Q: The target is a type II toxin-antitoxin system PemK/MazF family toxin from Leptospira.

Target sequence: MIKGDIGLFELPRQGGHEQEGMRPAIIVSYQNNCNHNMLMVIPITSNLTATRYPNTIELIPSTENGLTKPSIALIFQLRSISKNRFKKHLGKLSLQDLNYINLNMKALLQI

Starting minibinder sequence: MSEKIREAARRYLELFRRIQAGEVPPEDRFRALAEVKMRLKILAIFFGVPADSFPDEEDRELFRQIVEAYEAQQ

Computed backbone of the complex, before any changes:
């Protein structure tokens, strides 16, 4: 499990507005600065109305990323979860999409 | 790790202290703290800022506490 991998996760509900259930998410943690049992992930949805929220990135399905539908990365819902919630590897982001996530994170930090 | 990222970590930790000290209207304090905590967690976990990048032990401990407590308060 490394940064940029897309996995299927069992996401628990936190606060009523987060995505929950079995669904894809992007691993974005640096291993050295996270609890060894925890990952930071960005949930993915196929509900395209999510683009109305800030800090979203559209993902085009590909064999490399393992997505089967046009999807949205929900950067504003980034969360820490237990590594035990990782259930299946689906694929990995392209370098271009990973760089776009990096740029969105910097924008959130205003740097 | 770039100097901009290290400087951002210092700025947001100082901002957290200022908000706790009452430097925002009371009705905004909870939201303002939550937003700064999110940014500190991004700095720690996504960008890899270690707590030992802060020279002061009180800052190192505050940073650790904020990063570890973020999920529990969401």

A: All structures and binding outcomes here are computational estimates, and none has been measured.

Q: The first trial edits the binder with Ile42Gln and Phe47Met. What happens?

A: Binding is predicted to weaken sharply. In the starting design, Ile42 rests against the target's Leu78, Met105 and Leu109, and Phe47 against its Met105, Lys106 and Leu109. The variant cannot be placed reliably. Polar glutamine probably suits this greasy patch poorly, but either edit could be responsible.

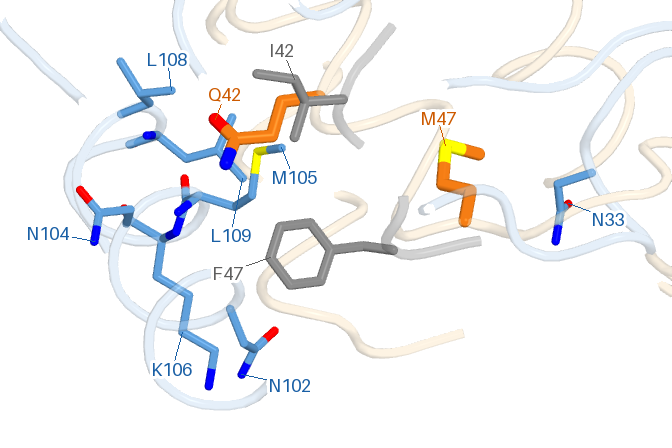
Ile42Gln and Phe47Met on the earlier pose near target Met105, Lys106 and Leu109, with old side chains gray, new ones orange and target residues blue. The close-ups each come from a single predicted structure, whose polar contacts are dashed; only those that persist from model to model count as bonds in the text.

Q: What about Ile45Gly with Glu71Arg?

A: The pair is predicted to weaken binding greatly, leaving the pose uncertain. Ile45, in the binder's second helix, touches the target's Ser29 and Met40 and shares a backbone hydrogen bond with its Tyr30, while Glu71 only grazes the target. Glycine removes packing and tends to destabilize helices, though the charge reversal may also matter.

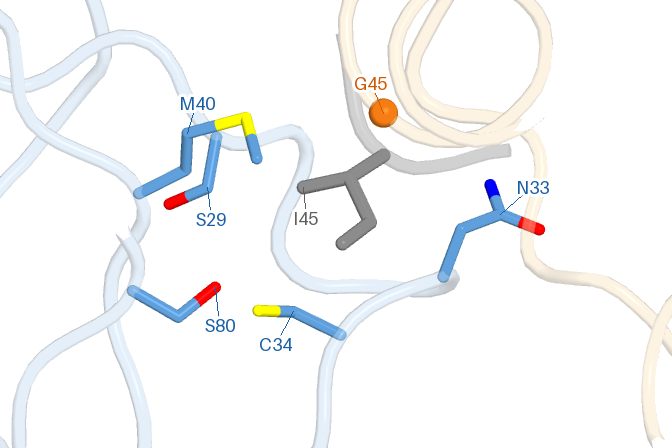
Ile45Gly on the earlier pose, near target Ser29, Asn33 and Met40.

Q: How does Arg39Asn fare?

A: It is predicted to weaken binding. Arg39, also in the second helix, hydrogen-bonds to the backbone of the target's Leu108. Asparagine keeps the contact with target Leu109 but loses that bond, probably because it is too short.

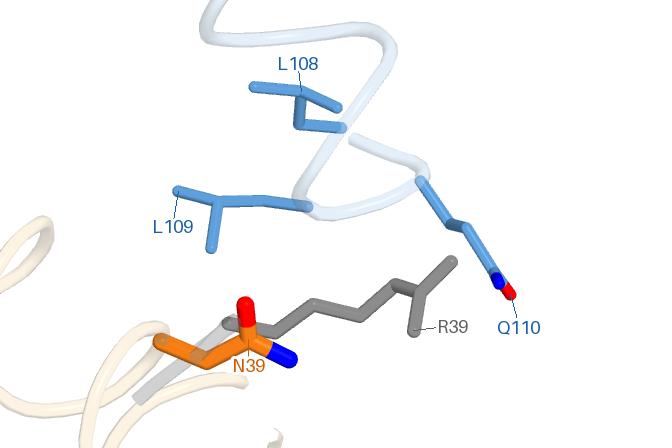
Arg39Asn beside target Leu108, Leu109 and Gln110.

Q: And Tyr12Leu together with Glu71Thr?

A: Predicted binding weakens, and no dependable pose emerges. From the binder's first helix, Tyr12 leans on the target's Leu109 and hydrogen-bonds to its backbone. Leucine has no hydroxyl for that bond, a plausible cause, although the edit at peripheral Glu71 could contribute.

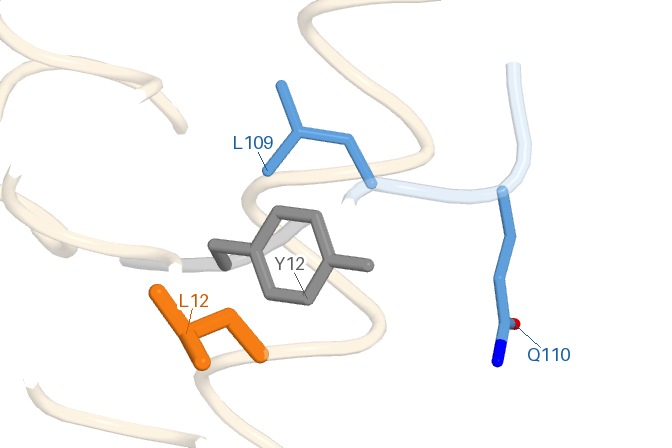
Tyr12Leu near target Leu109 and Gln110.

Q: What does Phe47Gly do alone?

A: It is predicted to weaken binding severely. The ring lies against Met105, Lys106 and Leu109 on a target helix, and without it the pose is unresolved. Lost nonpolar surface and a looser binder helix are both likely explanations.

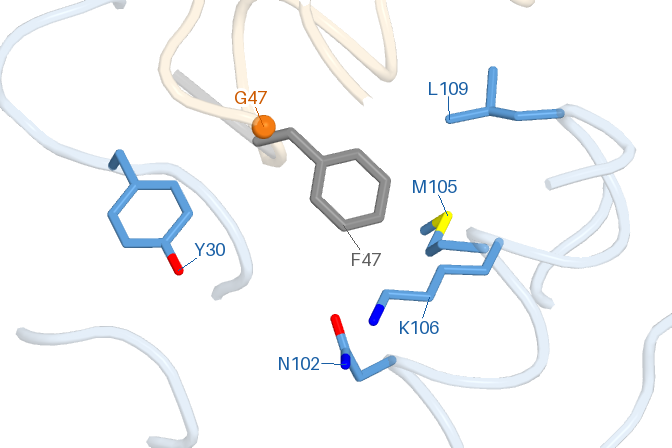
Phe47Gly on the earlier pose, near target Met105, Lys106 and Leu109.

Q: And Ile42Thr alone?

A: A large weakening of binding is predicted, with no trustworthy pose. Threonine is branched like isoleucine, but smaller and polar. The target's Leu78, Met105 and Leu109 apparently need a fully hydrophobic partner here.

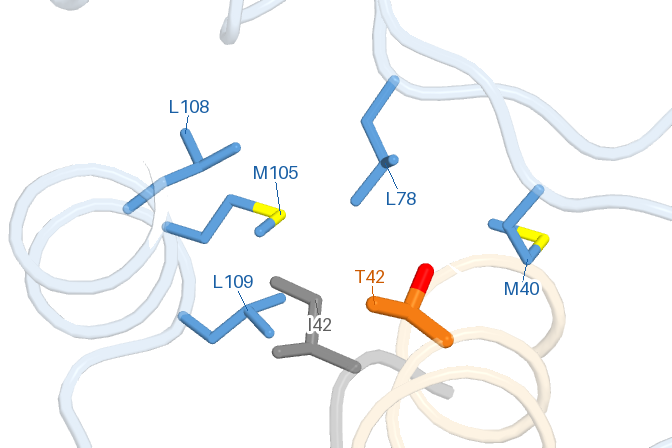
Ile42Thr among target Leu78, Met105 and Leu109.

Q: What comes of Arg39Lys with Val49Gly?

A: This pair is predicted to strengthen binding, and the variant becomes the current lead. Lysine, long and positive like arginine, keeps the hydrogen bond to the backbone of target Leu108. Binder loop position 49 brushes the target before and after. The pose shifts: binder Ile45 gives up target Ser29 and Tyr30 for Val28, Leu78 and Met105, while binder Ile42 leaves Leu78. This more hydrophobic seat for Ile45 may explain the gain, but neither edit can be credited alone.

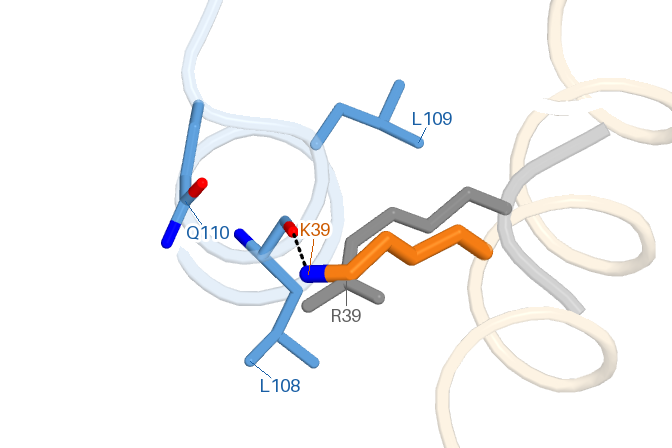
Arg39Lys beside target Leu108, Leu109 and Gln110.

Q: Building on that, what about Ile45Val and Gln74Asn?

A: Predicted binding strengthens, so both edits enter the current lead. Valine keeps isoleucine's contacts with the target's Val28, Met40, Leu78 and Met105, though a backbone hydrogen bond to its Asn33 goes. Binder Lys39 now nestles against target Leu108, a few contacts elsewhere lapse, and binder position 74 has no lasting contact either way. Valine seems large enough for the site, but the contacts do not clearly explain the gain.

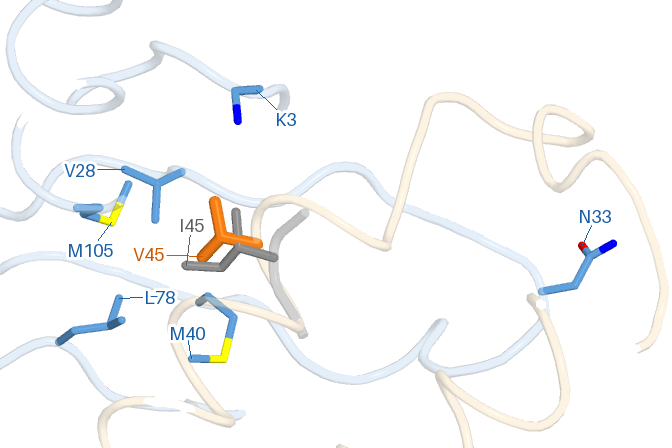
Ile45Val among target Val28, Met40, Leu78 and Met105.

Q: The next trial pairs Lys4Glu with Ile42Gln. What is the result?

A: Binding is predicted to weaken drastically, and the binder's placement is uncertain. Lys4 only skims the target's Ile111, whereas Ile42 sits among its Met105, Leu108 and Leu109. Given the threonine result, polarity at position 42 is the likelier cause.

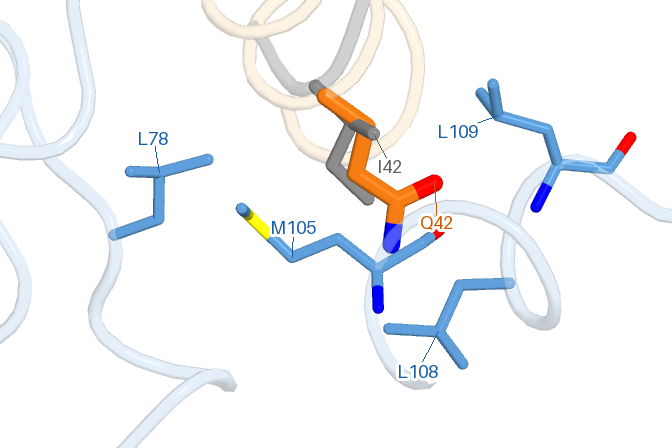
Ile42Gln on the earlier pose, near target Met105, Leu108 and Leu109.

Q: How about Phe46Arg and Arg64Asp?

A: Together they are predicted to weaken binding greatly, with no reliable pose. Phe46 covers the target's Asn102, Met105 and Lys106, and Arg64, in the binder's third helix, touches target Cys34. A positive charge replacing the ring beside Lys106 could be costly, but the edits are not separated.

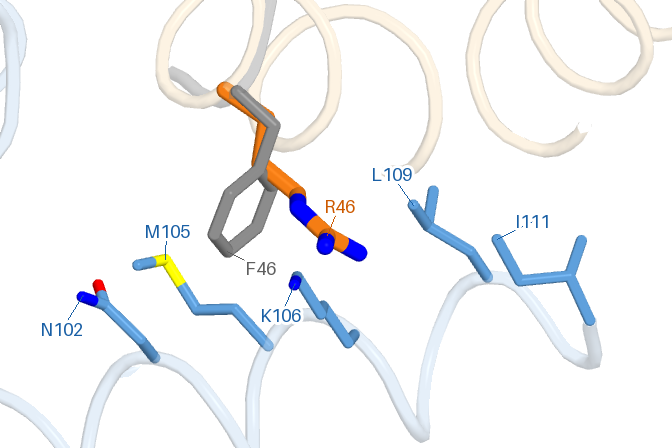
Phe46Arg on the earlier pose, near target Asn102, Met105 and Lys106.

Q: What follows from Gly49Asp and Pro50Met in the binder's loop?

A: Predicted binding is essentially unchanged, and the current lead stays. Aspartate forms a salt bridge with the target's Lys3, which glycine cannot, while methionine loses proline's contact with target Tyr30. Gain and loss may cancel.

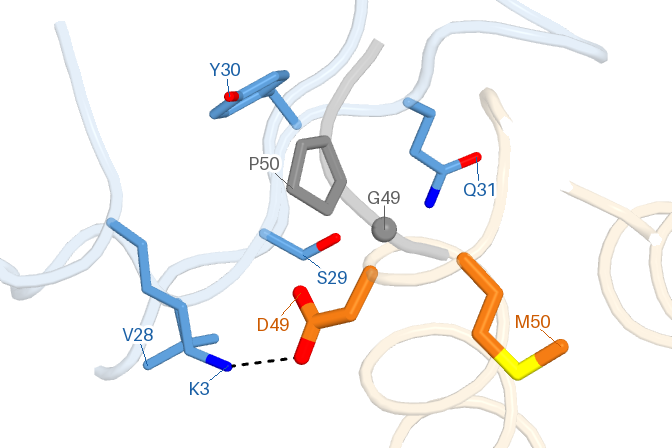
Gly49Asp and Pro50Met near target Lys3 and Tyr30.

Q: And Met38Trp with Val45Phe?

A: These edits are predicted to weaken binding sharply. Tryptophan touches the target's Leu78, as methionine does. Phenylalanine keeps target Met40, reaches Asn35 and makes a backbone hydrogen bond with Tyr30, but loses valine's contacts with Val28, Leu78 and Met105. The pose shifts, suggesting that one or both rings are too bulky.

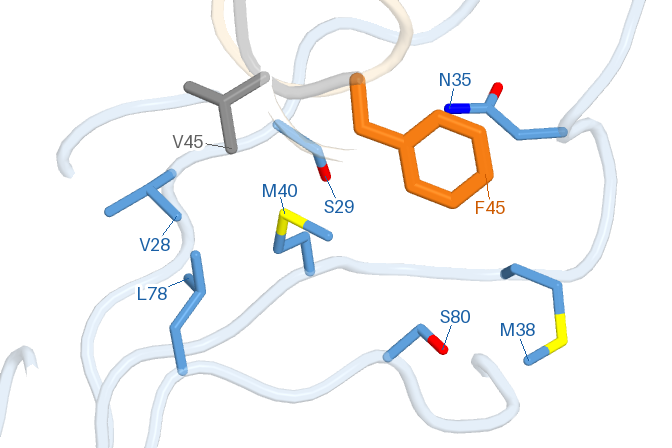
Val45Phe near target Val28, Asn35, Met40 and Leu78.

Q: What does Ala34Glu do?

A: It leaves predicted binding about the same. Neither side chain at this second-helix position holds a contact with the target, which probably explains the tolerance. The binder's Arg11 and Tyr12 pick up contacts with target Leu109, without evident benefit.

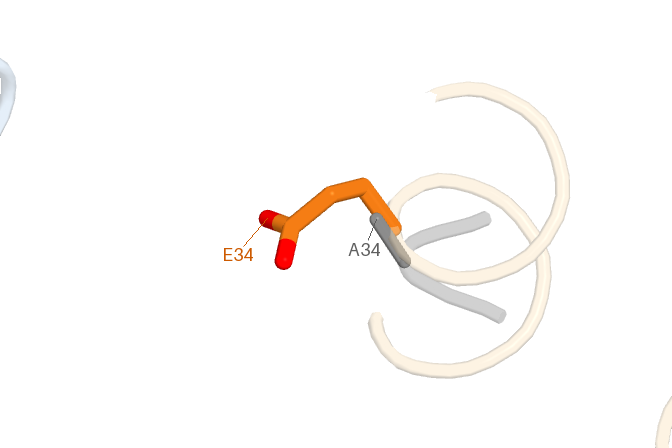
Ala34Glu, with no target residue close enough to draw.

Q: What about Lys4Arg plus Phe63Leu?

A: No real change in binding is predicted. Arginine turns a glancing contact into a hydrogen bond to the backbone of target Ile111. Leucine keeps target Cys34 but trades phenylalanine's contacts with Asn32 and Asn35 for Asn33. Both positions may be forgiving, or the effects may offset each other.

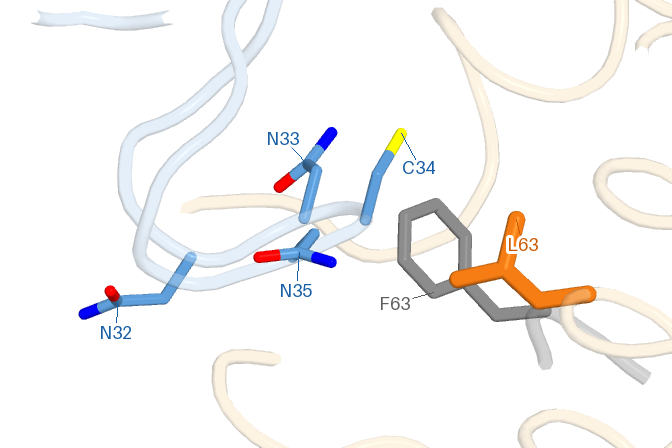
Phe63Leu beside target Asn32, Asn33, Cys34 and Asn35.

Q: How does Lys41Tyr turn out?

A: Binding is predicted to weaken. Both side chains lie against the target's Met40 and Leu78. However, binder Val45 loses target Met105 and binder Phe46 loses target Asn102, while other contacts form. A rigid ring may fit less well than flexible lysine, though these contacts do not settle it.

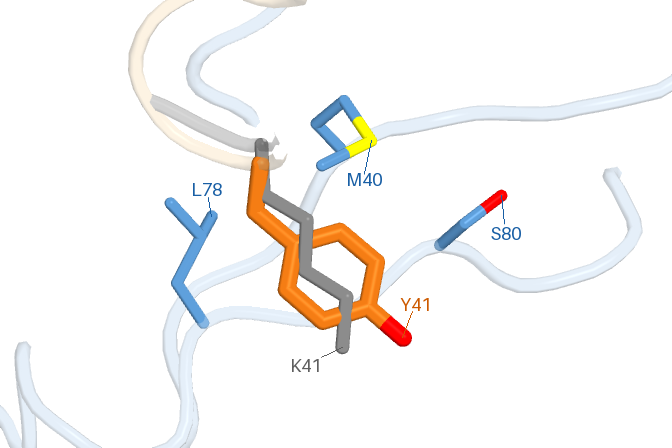
Lys41Tyr near target Met40, Leu78 and Ser80.

Q: And Arg60Glu with Tyr70Arg, in the binder's third helix?

A: Predicted binding holds roughly level. Position 60 loses a faint touch on the target's Cys34. Arg70 hydrogen-bonds to target Gln31 and rests on Met40, where tyrosine makes only light contact. Added contacts at this edge seem to bring little.

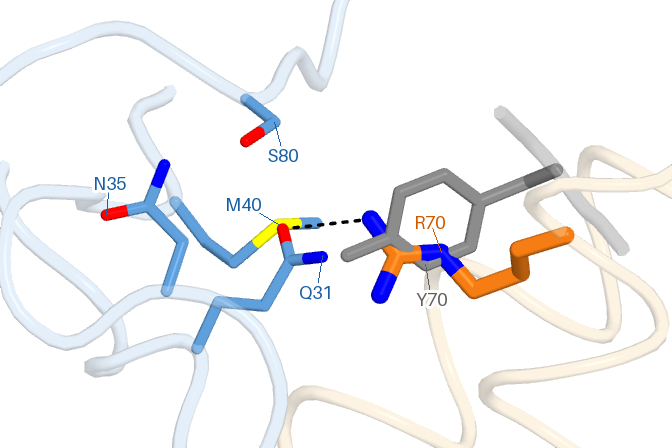
Tyr70Arg near target Gln31, Asn35, Met40 and Ser80.

Q: What is the effect of Leu43Val?

A: It is predicted to strengthen binding, and joins the current lead. Valine touches the target's Leu109, as leucine does. Binder Tyr12 regains packing against Leu109 and binder Arg11 hydrogen-bonds to the backbone of target Gln110, while binder Val45 loses target Met105. The smaller side chain may let the first helix settle closer, though similar contacts appear in trials with no gain.

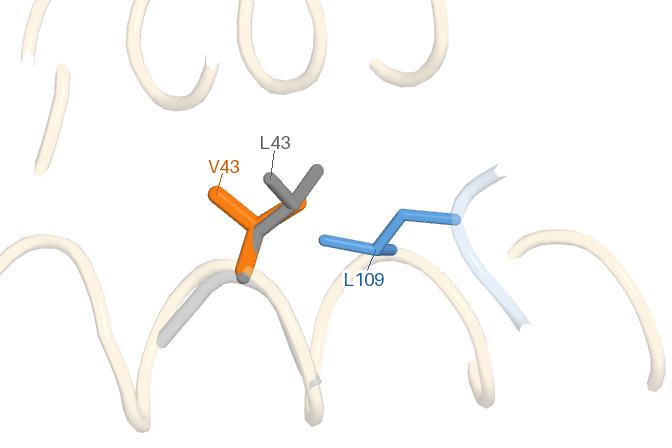
Leu43Val beside target Leu109.

Q: What about Tyr70Ala and Glu71Val?

A: The prediction is that binding weakens. Alanine loses tyrosine's light contacts with the target's Met40 and Ser80, and valine grazes Ser80 much as glutamate does. Such small differences hardly explain the outcome, and the current lead stands.

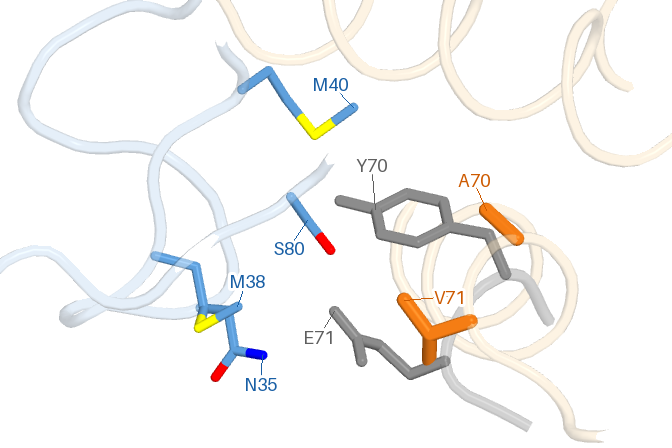
Tyr70Ala and Glu71Val near target Met40 and Ser80.

Q: Which design is best overall?

A: The one carrying Arg39Lys, Leu43Val, Ile45Val, Val49Gly and Gln74Asn. It is predicted to bind far more strongly than the starting design, with a confidently modelled interface.

Final sequence: MSEKIREAARRYLELFRRIQAGEVPPEDRFRALAEVKMKLKIVAVFFGGPADSFPDEEDRELFRQIVEAYEAQN

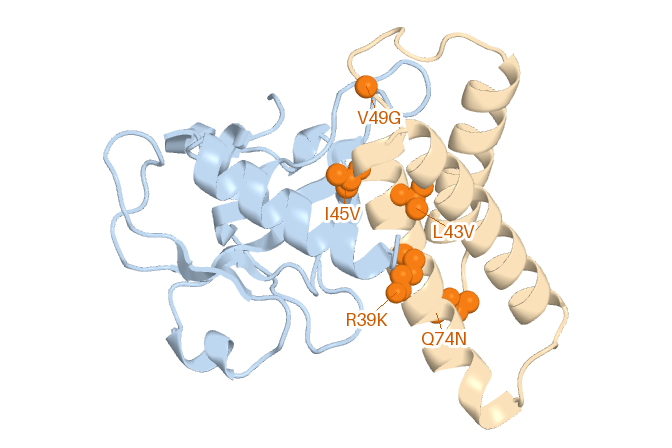
The final complex, with the target pale blue, the binder pale orange and side chains that differ from the start as orange spheres.

Q: What does this target want from a binder?

A: The predictions favor a helix presenting modest hydrophobic side chains to the target's nonpolar patch. Binder Ile42 meets target Met105, Leu108 and Leu109, binder Val43 meets Leu109, and binder Val45 meets Val28, Met40 and Leu78. Phenylalanine at binder position 46 covers target Asn102, Met105 and Lys106. Phe47 also looks worth keeping, although its evidence comes from the starting pose.

Around that core, they favor hydrogen bonds to the target's backbone: a long donor such as lysine at binder position 39 for Leu108, Tyr12 for Leu109 and possibly Arg11 for Gln110. Lysine is preferred to tyrosine at binder position 41, while positions 4, 34, 60 and 63 appear more tolerant.

They disfavor polar residues at binder position 42, asparagine at 39 and glycine at 47. Glycine or phenylalanine at 45, arginine at 46, leucine at 12 and replacing Glu71 also look unfavorable, though each appears only alongside another edit.